The surface this nanobody covers is a largely helical patch on a bacterial DUF4411 family protein, formed by a stretch near the start of the chain and another further along. Everything here, structures and outcomes alike, is predicted by computer and has not been measured.

Target sequence: MDFRTPPASAIFPSLREVSAWASGQSYEPAAVSAFLQVADYYLVAQARARGDAVVTHEVPSQSARRIKIPDACIGLGIKCMTPYEMLRRERARFVLAAG

Starting nanobody: EVQLVESGGGLVQAGDSLRLSCTASGRTFGLPLMAWFRQAPGKEREFVSVIIPEYGAADYADSVRGRFSISADSAKNTVYLQMNSLKPEDTAVYYCAVSKSLLILDFRDPSEYAHWGQGTQVTVSS

Both chains are numbered sequentially, with no antibody numbering scheme. The nanobody reaches the target with all three binding loops: CDR1 through Leu33, CDR2 through Ile52, Tyr55, Ala58 and Asp59, and CDR3 through Leu102, Ile104, Leu105 and Phe107. Every edit is to the nanobody, and the residues it touches belong to the target. Each mutant is built on, and compared with, the working design, meaning the best so far.

What happens with glutamate in place of Ala58 and proline in place of Asp59? Ala58 shares a backbone hydrogen bond with the target's Ala8, and Asp59 hydrogen-bonds to Ser9.

Prediction: Affinity is far lower, and the mutant cannot be placed reliably on the target. Proline lacks aspartate's polar side chain and constrains the backbone, which may also disturb the neighboring bond to Ala8.

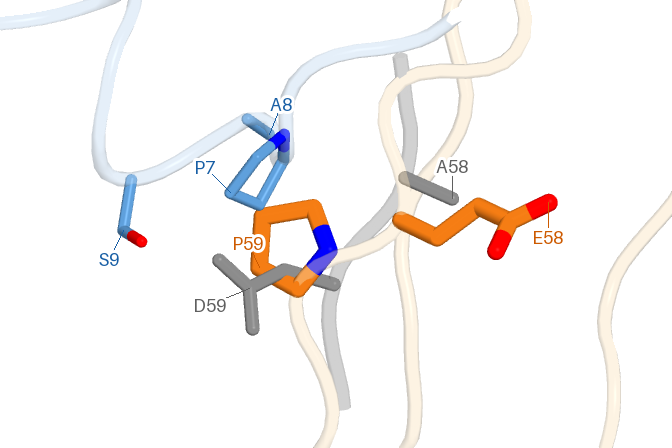
Glu58 and Pro59 overlaid on the earlier pose near Ala8 and Ser9, with old side chains gray, new ones orange and target residues blue. Throughout, dashed lines are the polar contacts of just the one model drawn; the text counts only contacts that most of the models share.

How about tryptophan in place of Tyr55, arginine in place of Ile104 and proline in place of Phe107? Tyr55 rests against Tyr42, Ile104 against Phe12, and Phe107 against Ala8, Ser9 and Phe12.

Prediction: This mutant is predicted to bind much worse, with no dependable arrangement. Putting a charge beside Phe12 while removing an aromatic partner probably spoils the nonpolar packing there.

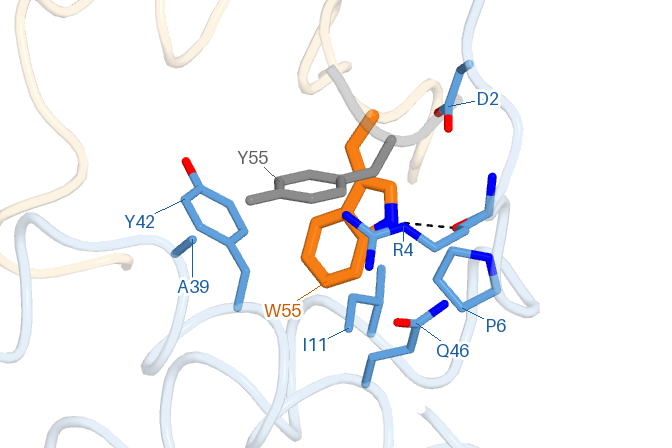
Tryptophan in place of Tyr55, with the target's Ile11, Ala39 and Tyr42.

What follows from proline in place of Ala57 and leucine in place of Phe107? Ala57 only grazes Pro6, Pro7, Ala8, Ile11 and Tyr42, while Phe107 covers Ala8, Ser9 and Phe12.

Prediction: The pair is computed to be strongly unfavorable, and the binding geometry becomes uncertain. Proline may distort CDR2, or leucine may cover less than the flat ring does.

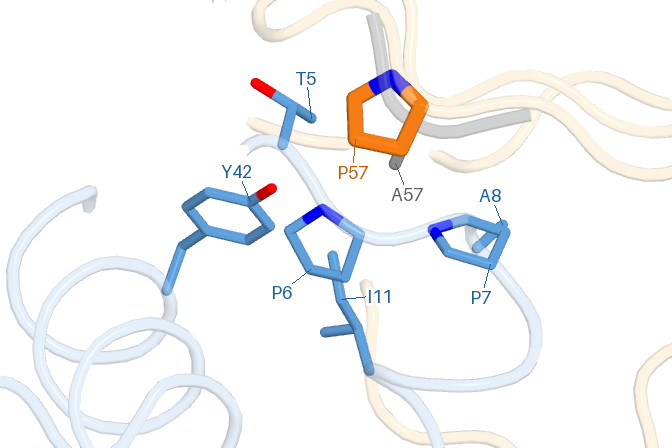
Proline in place of Ala57, near the target's Pro6, Ala8 and Tyr42.

Now, what of phenylalanine in place of Tyr55, methionine in place of Ile104 and leucine in place of Phe107? The first old residue meets Tyr42, and the other two meet Phe12.

Prediction: Affinity falls a long way, leaving no trustworthy complex. All three replacements are nonpolar, so shape seems to matter too. Leu107 recurs from the previous mutant, which makes it a suspect without isolating it.

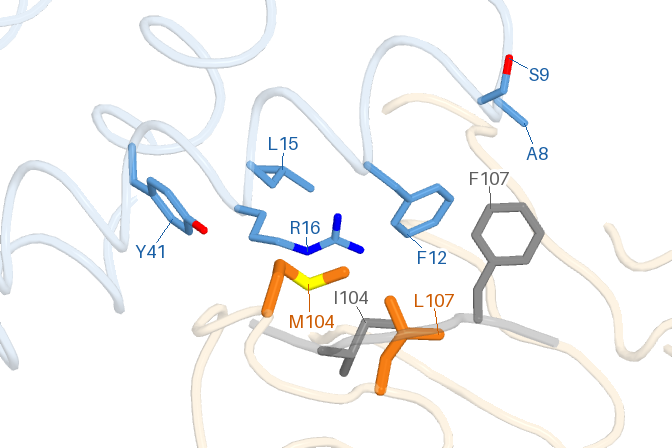
Met104 and Leu107, with the target's Ala8, Phe12 and Arg16.

Where do we stand with serine in place of Leu103, leucine in place of Ile104 and phenylalanine in place of Leu105? Leu103 brushes Ser19, Leu36 and Tyr41, Ile104 lies against Phe12, and Leu105 makes a backbone hydrogen bond to Arg16.

Prediction: Affinity is about the same, so the working design stays. The nanobody shifts: Ser103 settles against Leu36 and Tyr41, Leu104 leaves Phe12 and merely skims Arg16, and Phe105 keeps the backbone bond. Val50 and Asp59 now touch Phe12 and Leu102 reaches Tyr41, but the CDR2 hydrogen bonds to Ala8 and Ser9 disappear. Gains and losses apparently cancel.

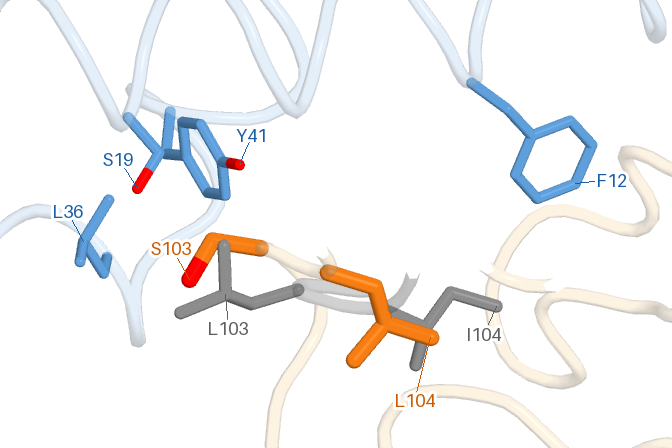
Ser103 and Leu104, with the target's Phe12, Leu36 and Tyr41.

What do leucine in place of Gly56 and proline in place of Leu102 do? Gly56 has faint contact with Thr5, and Leu102 sits against Leu15 and Tyr42.

Prediction: They are computed to be very unfavorable, and no clear binding mode emerges. Proline probably cannot fill leucine's nonpolar niche, and the CDR2 turn may need glycine's flexibility.

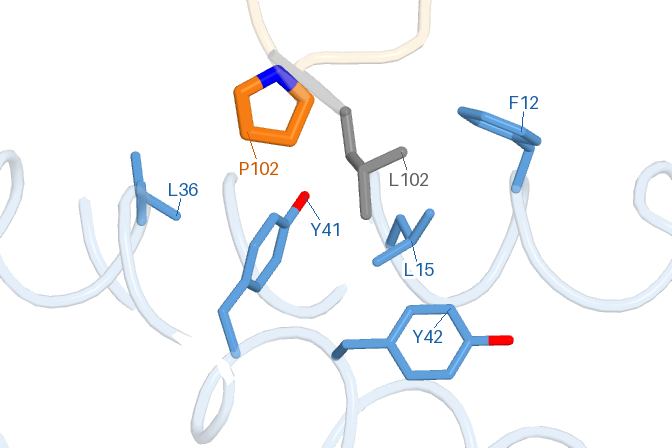
Pro102 overlaid on the earlier pose, near the target's Leu15 and Tyr42.

How does the design respond to leucine in place of Ile52 and glutamine in place of Asp59? Ile52 bridges Phe12 and Tyr42, and Asp59 bonds to Ser9.

Prediction: It is predicted to bind far worse, without a settled position. Leucine branches at a different carbon and may fit the two rings poorly, while the longer glutamine may overshoot Ser9.

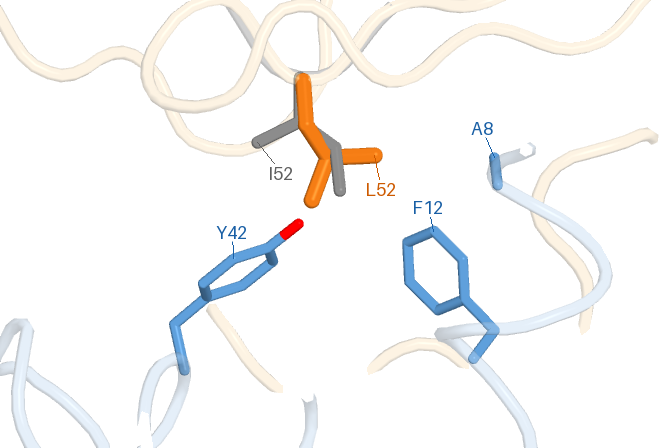
Leu52 overlaid on the earlier pose, with the target's Phe12 and Tyr42.

What about methionine in place of Tyr55, arginine in place of Leu103 and methionine in place of Leu105? Tyr55 leans on Tyr42, Leu103 lightly touches Ser19, Leu36 and Tyr41, and Leu105's backbone bonds to Arg16.

Prediction: Affinity is lower, and the modelled complex is unreliable. Losing the ring beside Tyr42 could be responsible, as could bringing a long, charged side chain toward Leu36.

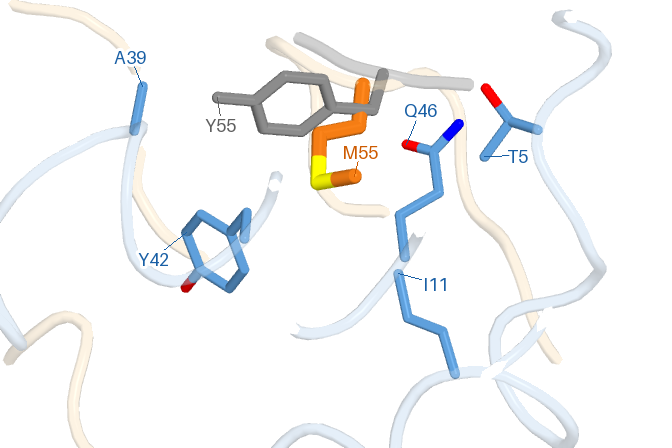
Methionine in place of Tyr55, near the target's Ala39 and Tyr42.

What comes of valine in place of Tyr55, with tyrosine in place of both Gly56 and Ala58? The old residues respectively contact Tyr42, graze Thr5 and pair backbones with Ala8.

Prediction: The combination is computed to be heavily unfavorable, with the nanobody's placement in doubt. Valine may be too short to cover Tyr42, and the new rings may crowd a loop that runs close to the target.

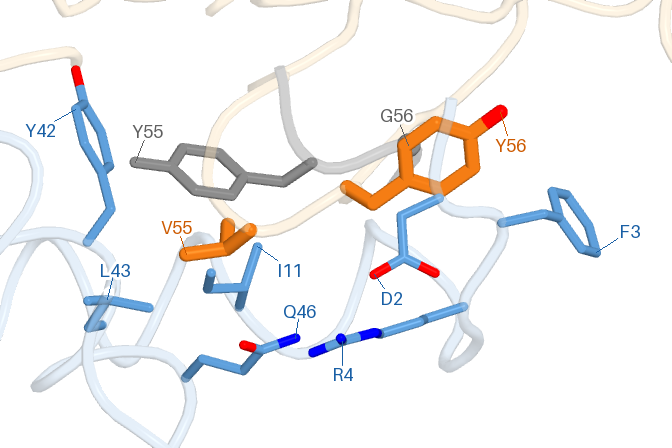
Val55 and Tyr56, with the target's Phe3, Arg4 and Tyr42.

What changes with alanine in place of Gly30 and tyrosine in place of Phe107? Gly30, in CDR1, has no lasting target contact, and Phe107 lies over Ala8, Ser9 and Phe12.

Prediction: Affinity is higher, and this mutant becomes the working design. Ala30 still makes no consistent contact, and Tyr107 packs against Ala8 and Phe12. Leu103 moves onto Leu36 and Tyr41, while Asp59 loses its bonds to Ser9. Keeping the ring probably preserves the packing, and alanine might steady CDR1, but neither edit can be credited alone.

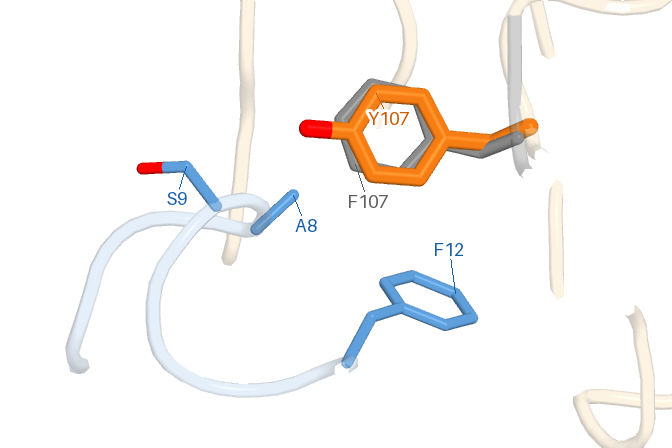
Tyrosine in place of Phe107, with the target's Ala8, Ser9 and Phe12.

How do proline in place of Leu33 and serine in place of Asp59 fare? Leu33 presses on Phe12, and Asp59 now just brushes Ala8 and Ser9.

Prediction: The mutant is predicted to bind much worse and finds no convincing orientation. With Asp59 so lightly engaged, losing Leu33's contact with Phe12 seems the likelier cause, though every mutant so far that changes Asp59 has also dropped.

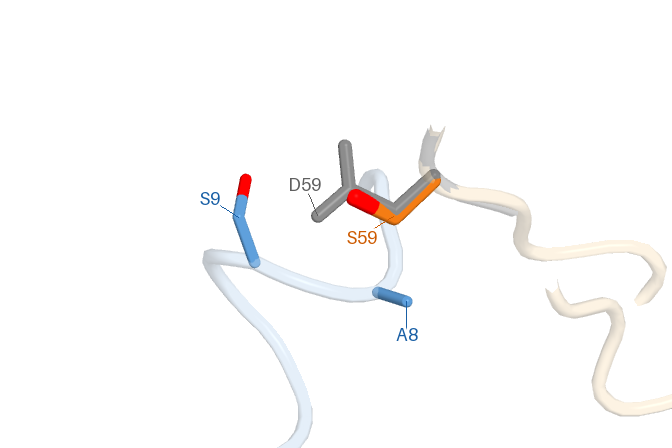
Ser59 overlaid on the earlier pose, near the target's Ala8 and Ser9.

And isoleucine in place of Val50, with glycine in place of Leu102? Val50 skims Ala8, whereas Leu102 nestles among Phe12, Leu15 and Tyr42.

Prediction: Affinity is far lower, and the structure of the complex is unclear. Glycine has no side chain to offer, so it probably leaves a cavity among these nonpolar surfaces.

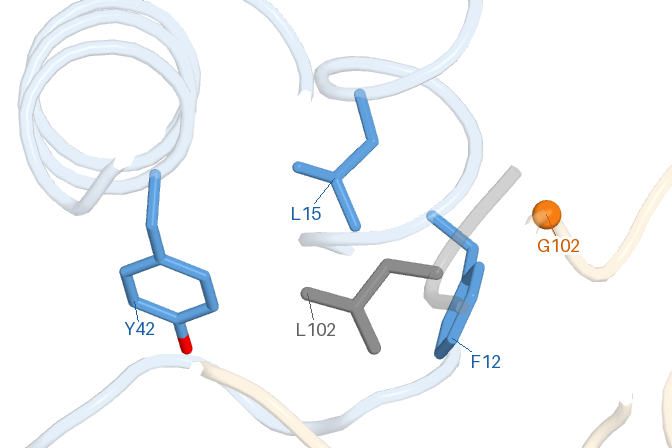
Gly102 overlaid on the earlier pose, with the target's Phe12, Leu15 and Tyr42.

What results from tyrosine in place of Leu102 and glycine in place of Leu103? Leu102 touches Phe12, Leu15 and Tyr42, and Leu103 touches Leu36 and Tyr41.

Prediction: These edits are computed to be highly unfavorable, yielding no credible pose. Tyrosine may be too bulky, and glycine may loosen CDR3. Alongside the proline and glycine mutants at 102, this suggests a niche sized for leucine, although each carries a second edit.

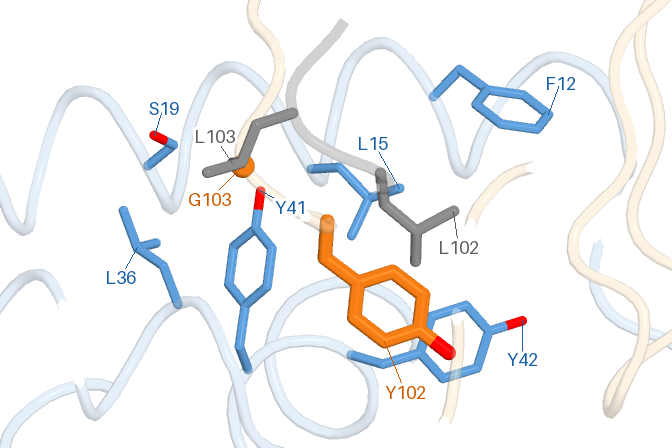
Tyr102 and Gly103, with the target's Phe12, Leu15, Leu36 and Tyr41.

What is the effect of threonine in place of Ala58, aspartate in place of Leu105 and proline in place of Tyr107? Ala58 holds the backbone bond to Ala8, Leu105 now only grazes Arg16, and Tyr107 covers Ala8 and Phe12.

Prediction: Binding is expected to be far worse, and the partners cannot be fitted together with confidence. Position 107 again loses its ring, a plausible cause, and branched threonine may strain the pairing with Ala8.

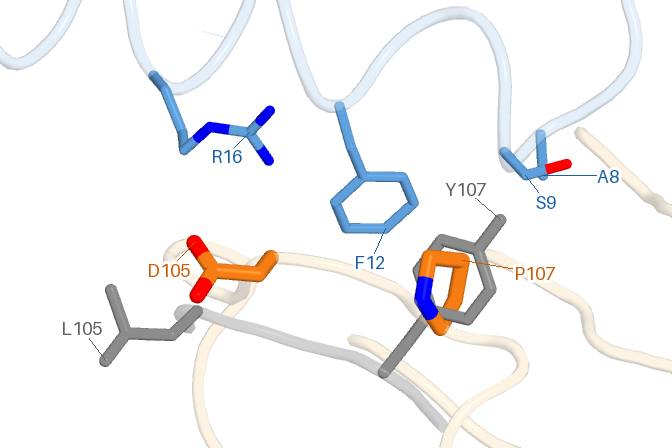
Pro107 and Asp105, with the target's Ala8, Phe12 and Arg16.

What do we get from phenylalanine in place of Tyr55 and isoleucine in place of Leu103? Tyr55 rests on Tyr42 and now makes a backbone hydrogen bond to Thr5, while Leu103 lies against Leu36 and Tyr41.

Prediction: The mutant is predicted to bind better, and both edits are carried forward. Phe55 gives up the Thr5 bond but packs against Ala39 as well as Tyr42. Ile103 keeps its predecessor's partners, and Leu31 in CDR1 gains Gln37 and Val38. A ring without a hydroxyl may suit this nonpolar spot. Phe55 also appeared in an earlier mutant that dropped sharply, which points suspicion at its companions there, Met104 and Leu107.

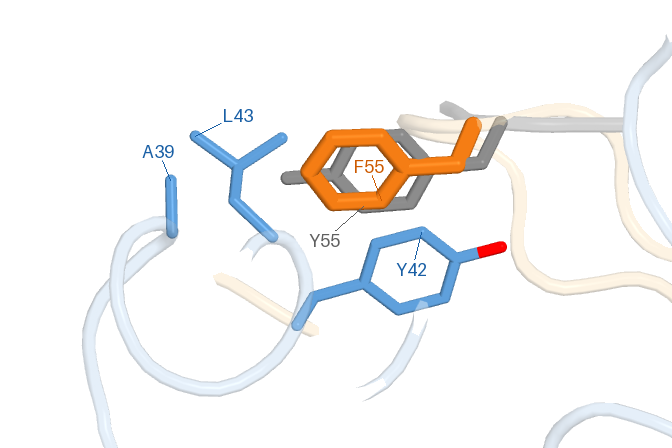
Phenylalanine in place of Tyr55, with the target's Ala39, Tyr42 and Leu43.

What happens with glutamate in place of Asp59 and tyrosine in place of Leu105? Both old residues touch lightly, Asp59 at Ala8 and Ser9, and Leu105 at Arg16.

Prediction: Affinity is much lower, with no well-defined complex. Such faint contacts do not explain the drop. Since the mutant with Phe105 held level, Asp59 may have some role in shaping its loop.

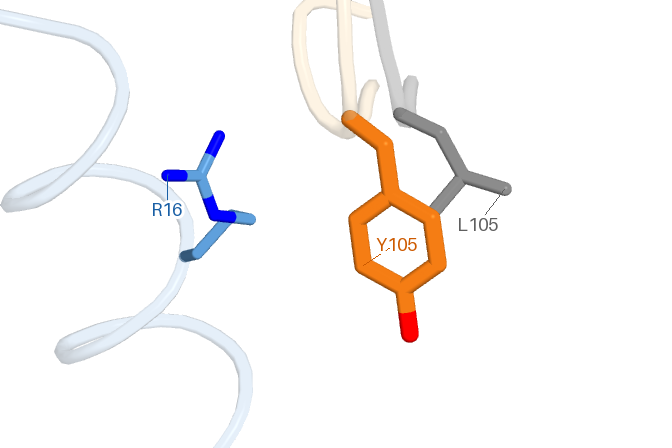
Tyrosine in place of Leu105, beside the target's Arg16.

How about serine in place of Ala57, alanine in place of Ile103 and glutamate in place of Leu105? Ala57 brushes the stretch from Thr5 to Ala8, plus Ile11 and Tyr42. Ile103 meets Leu36 and Tyr41, and Leu105 skims Arg16.

Prediction: The trio is computed to be favorable and enters the working design. Ser57 hydrogen-bonds to Tyr42 and the backbone of Pro6. Ala103 keeps only Tyr41, Glu105 makes a backbone hydrogen bond to Arg16, and Phe55 extends to Leu43. Serine's small hydroxyl seems well matched to a tight space with polar partners. Glutamate may also complement Arg16's charge, though no salt bridge appears, and the edits' contributions cannot be separated.

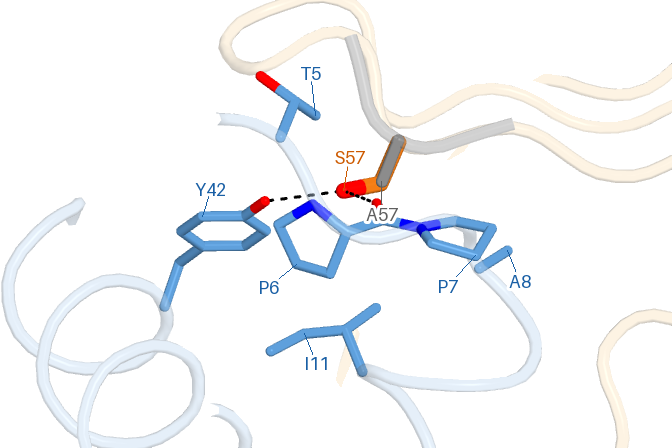
Serine in place of Ala57, with the target's Pro6, Ala8 and Tyr42.

What of tryptophan in place of both Ser57 and Ala103? Ser57 bonds to Pro6 and Tyr42, and Ala103 sits against Tyr41.

Prediction: Binding is computed to be much worse, the pose is uncertain, and the working design stands. Tryptophan removes serine's hydroxyl and is probably too large for that space, and it may crowd Tyr41 at 103.

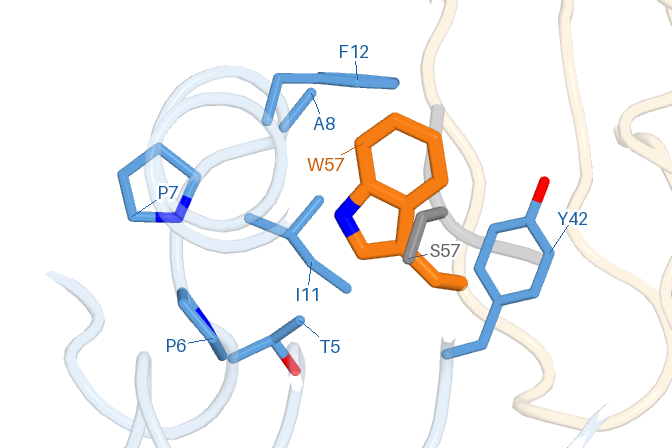
Tryptophan in place of Ser57, with the target's Pro6, Ile11 and Tyr42.

The best design overall therefore carries Ala30, Phe55, Ser57, Ala103, Glu105 and Tyr107. It is predicted to bind far better than the starting nanobody, through a confidently modelled interface in which Tyr107 also hydrogen-bonds to the backbone of Ser9.

Final nanobody: EVQLVESGGGLVQAGDSLRLSCTASGRTFALPLMAWFRQAPGKEREFVSVIIPEFGSADYADSVRGRFSISADSAKNTVYLQMNSLKPEDTAVYYCAVSKSLAIEDYRDPSEYAHWGQGTQVTVSS

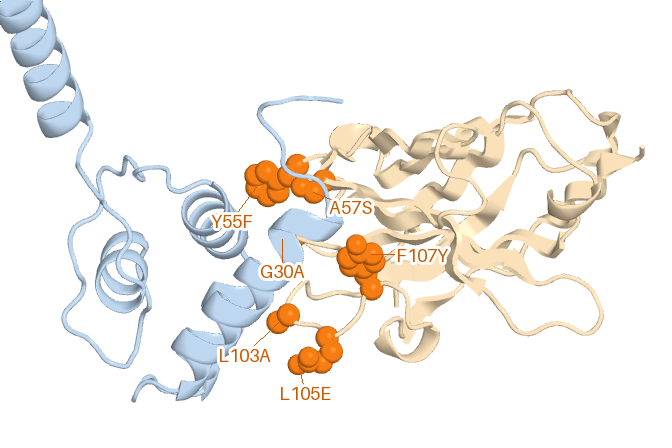
The final complex, with the target pale blue, the nanobody pale orange and side chains that differ from the start as orange spheres.

So what does this target want? The predictions favor close nonpolar packing around its Phe12 and Tyr42, supplied by the nanobody's Leu33, Ile52, Leu102 and Ile104, with aromatic rings at 55 and 107. Leu31 extends the coverage to the target's Gln37 and Val38. They also favor small CDR2 residues near the target's backbone: glycine at 56, serine at 57 for hydrogen bonds, and alanine at 58 pairing with Ala8. Asp59 is best left alone, though its role is unclear. Positions 103 and 105 look more forgiving, with alanine beside Tyr41 and glutamate beside Arg16 in the best design. With the caution that no edit was tried singly, the predictions argue against proline at these contact positions, added bulk from 56 to 58, resizing Leu102, placing charge against Phe12, and removing either aromatic ring.